Reshaping a nanobody against a DUF4280 protein

A loop leucine of the target, a DUF4280 domain-containing protein from Eubacteriales, lies among several side chains of the starting nanobody. Around it is a largely hydrophobic patch with charged residues at its edges. The structures here are models, so every effect on binding is a prediction.

The target sequence is MEKNIRDGAIIYCTLGTCKSKLIIPKEKNARINGEGQAVISDNVVGVNITNFCSCTRSSPPIPCTPLIILKWQLADKKHKIEGELAILDKCILPCLNGGIIKIEKSGQIKE

The starting nanobody is EVQLVESGGGLVQAGGSLRLSCVASGITISNDAMAWYRQPPGNERDWVATIDREGTFYADSVKGRFTVSRDNAKNTLYLQMNSLEPEDTATYYCWDMLNEIWGQGTLVTVSS

Numbering runs sequentially along each chain and follows no antibody scheme. Every substitution is in the nanobody, and each trial is compared with the reference, the best design so far.

In what direction, if any, would p.Glu100Leu move binding? In CDR3, Glu100 rests against target Ile100 and forms a salt bridge with target Lys102. The prediction is sharply downward, with no reliable bound arrangement. Leucine probably suits the neighbourhood of that lysine less well than an acidic side chain does.

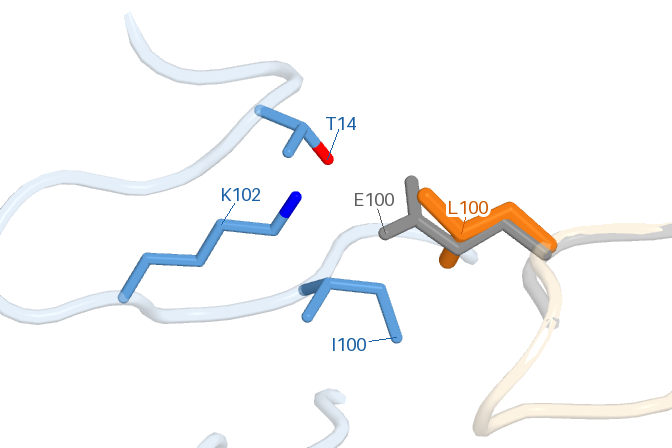
The p.Glu100Leu variant is laid onto the earlier pose near target Thr14, Ile100 and Lys102, with the old side chain gray, the new one orange and target residues blue. Dashes in these pictures mark polar contacts in a single prediction; the discussion ignores those that don't recur across predictions.

Is p.Phe57Leu worth synthesizing, judging by predicted binding? Phe57, in CDR2, covers target Ile69 and Leu70. No, it is expected to bind far worse, and its placement becomes uncertain. Leucine is still hydrophobic, which suggests that this pair needs the broad face of an aromatic ring.

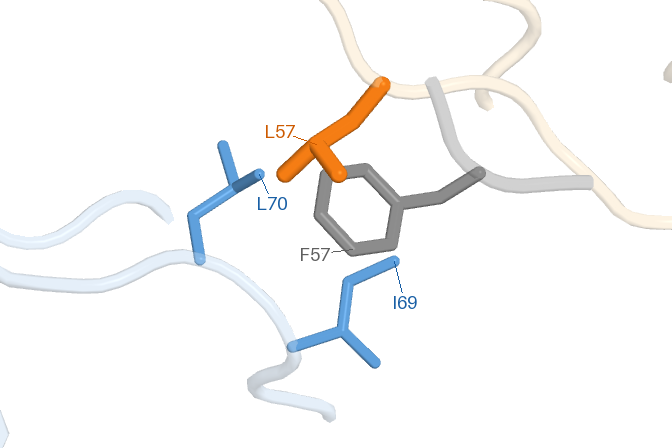
The p.Phe57Leu substitution is shown with target Ile69 and Leu70.

Would p.Leu98Val destabilise the complex? Leu98, in CDR3, touches target Gln73 and Ile92. No, the complex is likely stabilised, and this variant becomes the reference. Valine meets target Leu74 instead, while the nanobody's Met97 loses contact with target Leu70. A shorter side chain may seat more comfortably, though the contacts alone do not explain the gain.

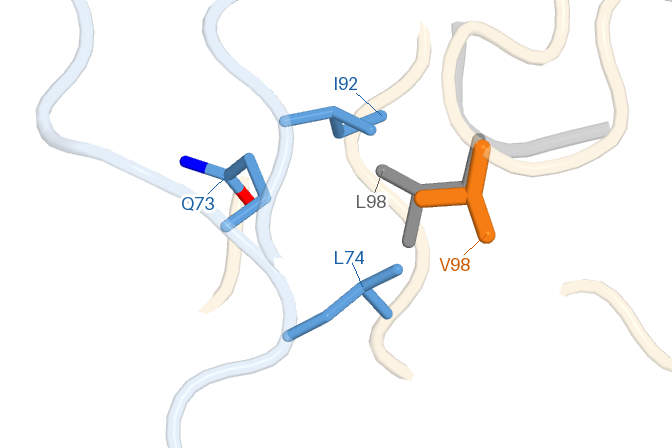
The p.Leu98Val substitution is shown with target Gln73, Leu74 and Ile92.

Which way would p.Asp52Glu shift binding? In the reference, CDR2's Asp52 lies against target Leu70 and hydrogen-bonds to target Gln73. Steeply downward, by prediction, leaving no dependable docking. The charge is unchanged, so the extra methylene is the likely trouble in a spot with little room.

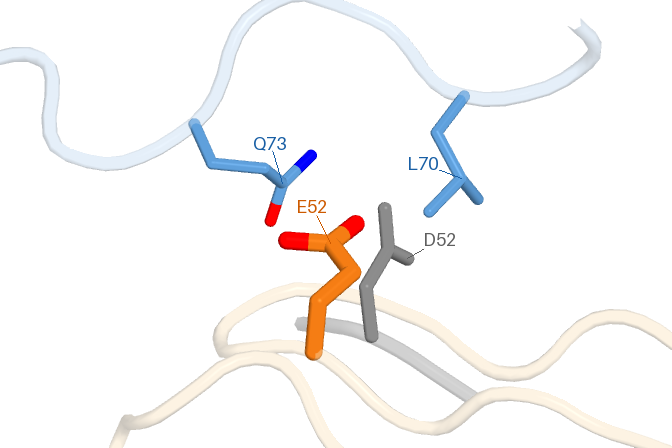
The p.Asp52Glu substitution is shown with target Leu70 and Gln73.

Would p.Met97Gln be worth making? Met97, in CDR3, leans on target Pro94. No, binding is expected to be much weaker, and the nanobody finds no convincing position. Glutamine is similar in length, but its polar amide is probably a poor match for this nonpolar surface.

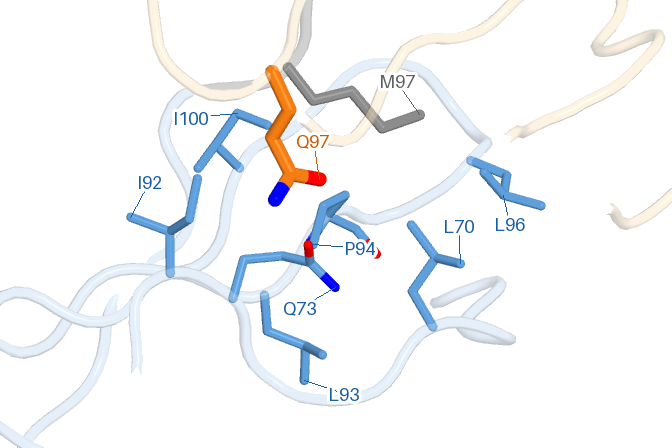
The p.Met97Gln variant is laid onto the earlier pose near target Ile92, Pro94, Leu96 and Ile100.

Should we expect p.Ala33Trp/p.Asp52Glu/p.Glu54Lys to destabilise the complex? CDR1's Ala33 touches target Gln73, Asp52 meets target Leu70 and Gln73, and CDR2's Glu54 forms a salt bridge with target Lys71. Yes, the predicted loss is severe, and no trustworthy arrangement emerges. Glu52 has a similar effect alone, so the added bulk at 33 and the reversed charge at 54 cannot be judged separately.

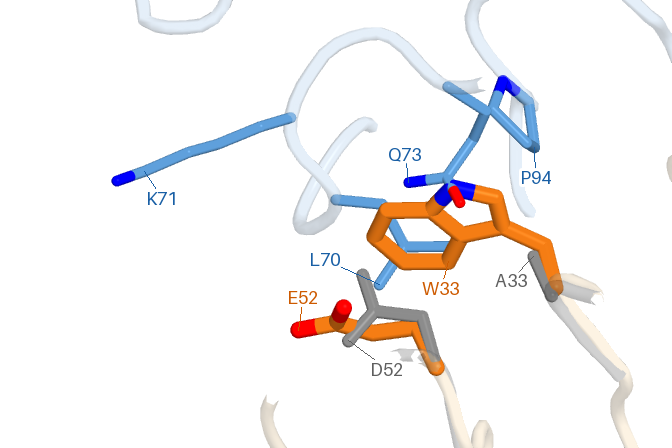
The p.Ala33Trp and p.Asp52Glu substitutions are laid onto the earlier pose near target Leu70, Lys71, Gln73 and Pro94.

Where would p.Thr50Ile take binding? Thr50, in CDR2, sits against target Leu70. Upward, in the prediction, and Ile50 joins Val98 in the reference. Isoleucine keeps that contact and also reaches target Leu96. It retains threonine's branched shape while shedding the hydroxyl, which plausibly suits a place between two leucines.

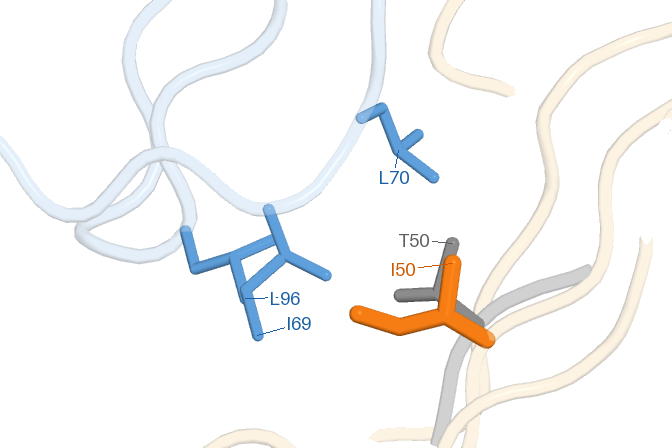
The p.Thr50Ile substitution is shown with target Ile69, Leu70 and Leu96.

If the goal is higher predicted affinity, is p.Glu54Gln worth synthesizing? Glu54 both lies against target Lys71 and pairs with its charge. Probably not; predicted binding is about the same, and the reference stands. Glutamine only grazes target Ile40 and Lys71, and the nanobody's Asp52 slips off target Leu70. The salt bridge seems to contribute little, perhaps because water competes for both charges.

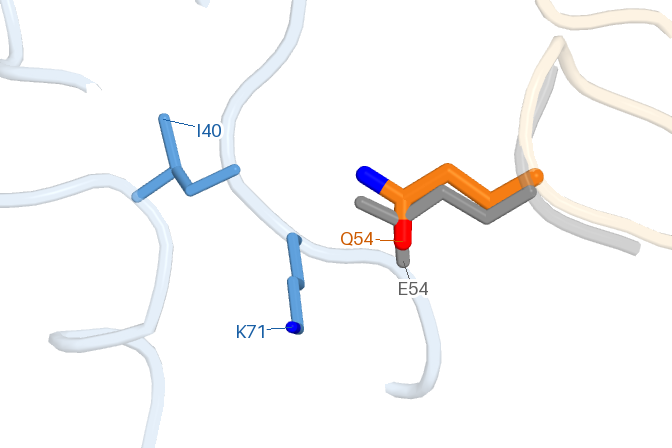
The p.Glu54Gln substitution is shown with target Ile40 and Lys71.

Would p.Ala33Phe/p.Arg53Met/p.Met97Ile unsettle the complex? Ala33 contacts target Gln73, CDR2's Arg53 brushes target Ala75 and Lys77, and Met97 meets target Pro94. Yes, it is predicted to be much less stable. Phe33 reaches target Leu70 and Pro94, Ile97 touches target Pro94 and Ile100, and Met53 has no lasting partner. Asp52 also leaves target Leu70. Crowding is plausible, but this trial cannot single out a cause.

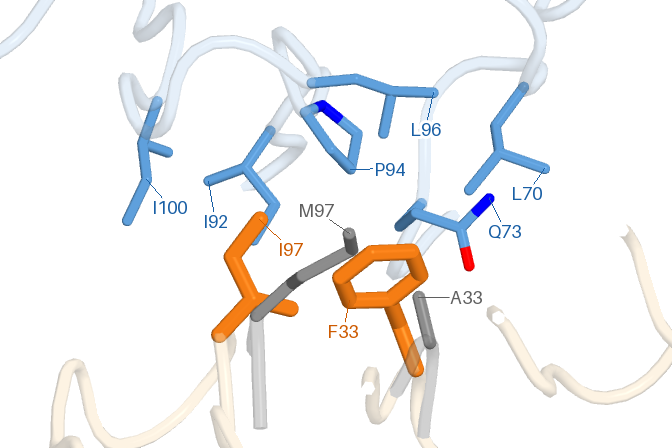
The p.Met97Ile and p.Ala33Phe substitutions are shown with target Leu70, Gln73, Pro94 and Ile100.

In what direction, if any, would p.Ile50Thr/p.Arg53Tyr/p.Glu100Asp move binding? Ile50 spans target Leu70 and Leu96, Arg53 skims target Ala75 and Lys77, and Glu100 engages target Ile100 and Lys102. In neither; predicted binding stays roughly put, as does the reference. Thr50 gives up Leu96, and Asp100 keeps Ile100 but loses the salt bridge. Tyr53 hydrogen-bonds to the backbone of target Trp72 and touches target Gln73, while Met97 regains target Leu70. Gains may be offsetting losses.

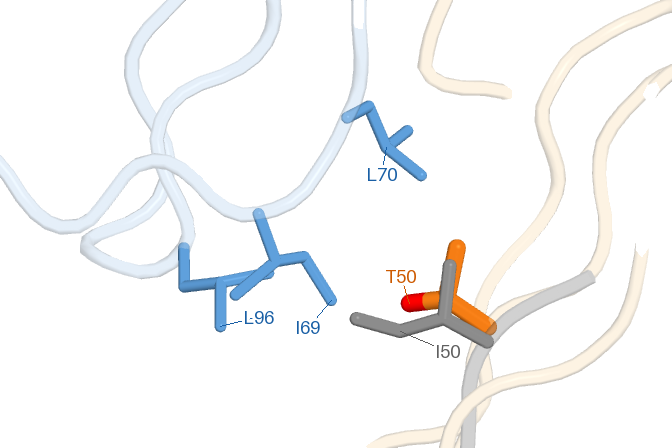
The p.Ile50Thr substitution is shown with target Ile69, Leu70 and Leu96.

Does p.Ile50Thr/p.Phe57Tyr/p.Glu100Asp merit synthesis? Ile50 and Glu100 start with those same partners, and Phe57 covers target Ile69 and Leu70. Probably not; computed binding looks unchanged. Tyr57 keeps both of its contacts, and Met97 again reaches target Leu70. Thr50 loses target Leu96 and Asp100 loses target Lys102, so that salt bridge appears dispensable, at least in these combinations.

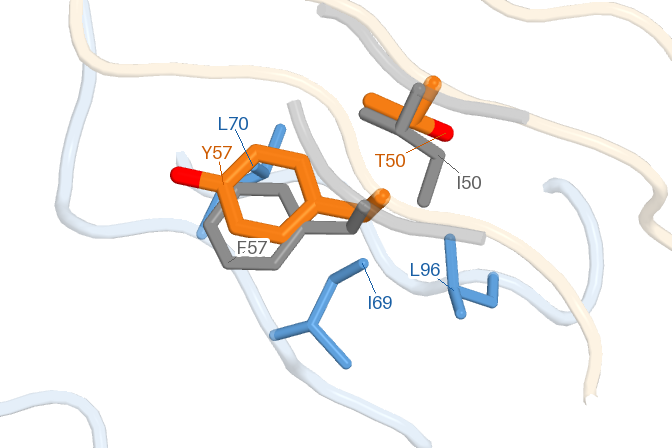
The p.Ile50Thr and p.Phe57Tyr substitutions are shown with target Ile69, Leu70 and Leu96.

Would you expect p.Phe57Trp to destabilise the complex? The existing ring lies across target Ile69 and Leu70. No, stability likely stays about the same, and the reference keeps Phe57. Tryptophan covers the same pair, though Asp52 loses target Leu70. An aromatic face seems to be what counts, with no evident benefit from a larger one.

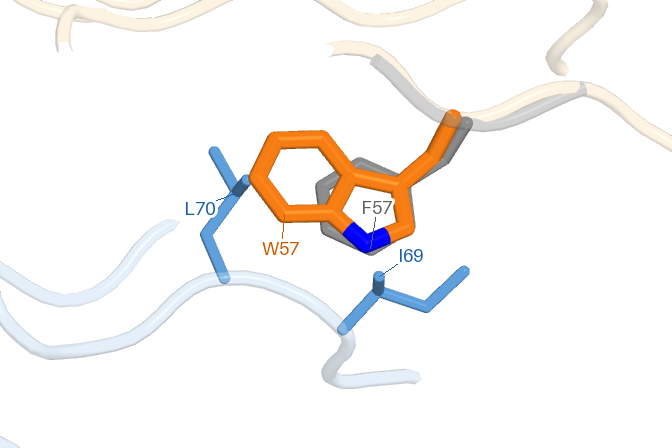
The p.Phe57Trp substitution is shown with target Ile69 and Leu70.

How would p.Glu54Tyr move binding? It removes the glutamate paired with target Lys71. Predicted binding holds about steady, so the substitution is not carried forward. Tyrosine settles against target Ile40, and Asp52 again parts from target Leu70. As with glutamine, the result suggests a permissive position at the rim.

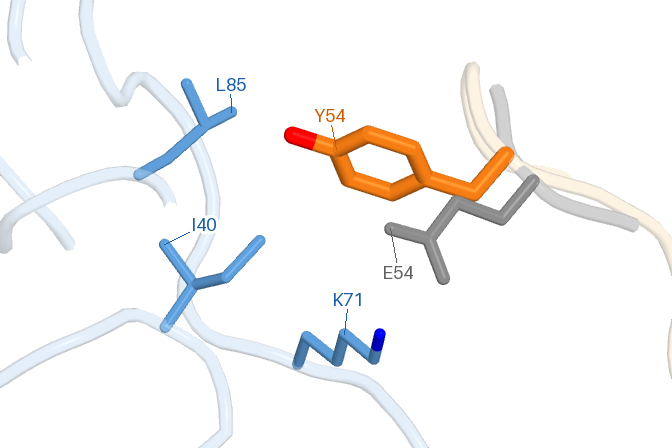
The p.Glu54Tyr substitution is shown with target Ile40, Lys71 and Leu85.

Is p.Ala33Phe worth making by itself? Alanine's methyl group touches target Gln73. No, it is predicted to bind far worse. Yet the ring reaches target Leu70, Pro94 and Leu96, and Met97 gains target Gln73, Ile92 and Ile100, while Asp52 loses Leu70. The ring may wedge into space its neighbours need, so added contacts need not mean a better fit. This substitution could also account for the predicted loss in the earlier combination containing it.

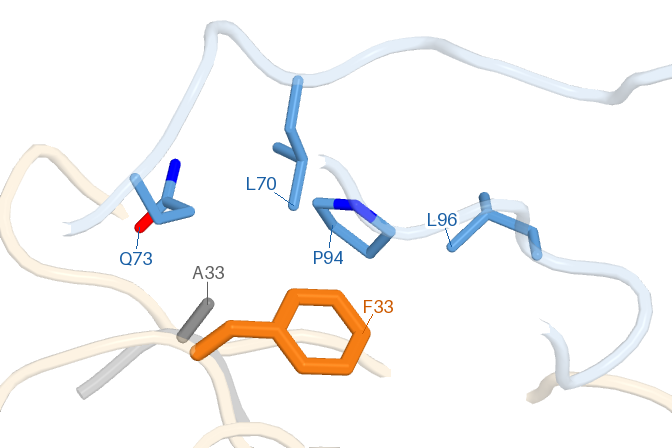
The p.Ala33Phe substitution is shown with target Leu70, Gln73, Pro94 and Leu96.

Is p.Ile50Tyr likely to destabilise the complex? Ile50 nestles between target Leu70 and Leu96. Yes, the predicted destabilisation is large, and the binding arrangement becomes unclear. A space that accepts threonine and isoleucine is probably too tight for a long, rigid ring.

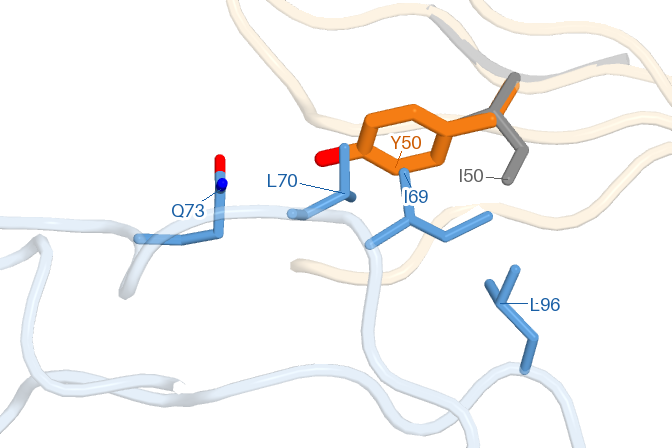
The p.Ile50Tyr variant is laid onto the earlier pose near target Ile69, Leu70, Gln73 and Leu96.

Which way would p.Ala33Pro/p.Asp52Thr/p.Glu54Asp move binding? Ala33 touches target Gln73, Asp52 engages target Leu70 and Gln73, and Glu54 pairs with target Lys71. Upward, by prediction, making this the new reference. Pro33 keeps Gln73, Thr52 lies against Leu70 and Gln73 without the former hydrogen bond, and Asp54 only grazes target Lys77. Elsewhere, Ile50 gains target Ile69, Met97 gains target Ile100, and Arg53 hydrogen-bonds to the backbone of target Ala75, while the backbone of the nanobody's Arg45 loses its hydrogen bond to target Arg57. Compact side chains may let the surfaces settle together, but no single substitution can be credited.

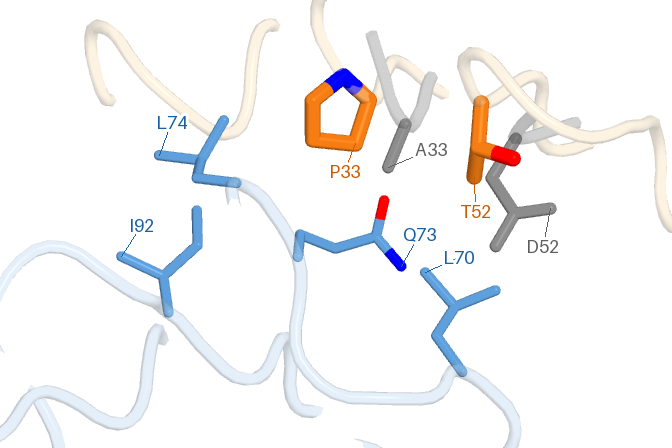
The p.Asp52Thr and p.Ala33Pro substitutions are shown with target Leu70, Gln73, Leu74 and Ile92.

The best design overall carries p.Ala33Pro/p.Thr50Ile/p.Asp52Thr/p.Glu54Asp/p.Leu98Val. It is predicted to bind far better than the starting nanobody, through a confidently modelled interface.

Its sequence is EVQLVESGGGLVQAGGSLRLSCVASGITISNDPMAWYRQPPGNERDWVAIITRDGTFYADSVKGRFTVSRDNAKNTLYLQMNSLEPEDTATYYCWDMVNEIWGQGTLVTVSS

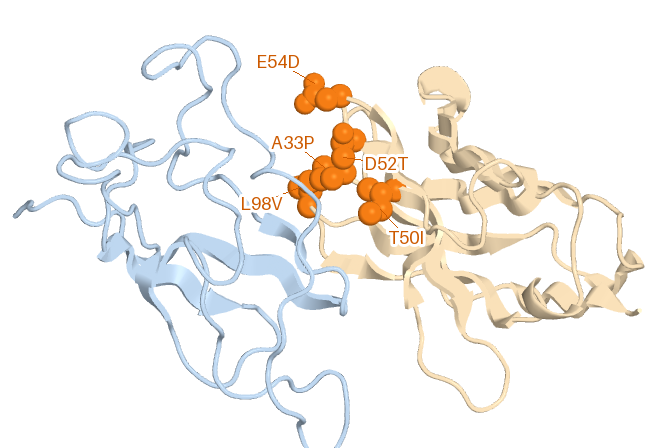
The final complex is shown with the target pale blue, the nanobody pale orange and the side chains that differ from the start as orange spheres.

What does this target want from a binder? The predictions favor close hydrophobic coverage of its Ile69, Leu70, Pro94 and Leu96. On the nanobody, that means a medium-sized branched side chain such as isoleucine at 50, an aromatic ring at 57 and nonpolar methionine at 97. They also favor compact residues at 33 and 52 beside target Gln73, valine at 98 against target Leu74, and an acidic residue at 100 near target Lys102. Position 54 appears forgiving. The nanobody's Tyr37, Trp47 and Trp95 help cover the hydrophobic patch, and its Glu44 pairs with target Arg57, though none of these is varied here. The predictions argue against aromatic bulk at 33 or 50, glutamate at 52, glutamine at 97, and leucine at 57 or 100.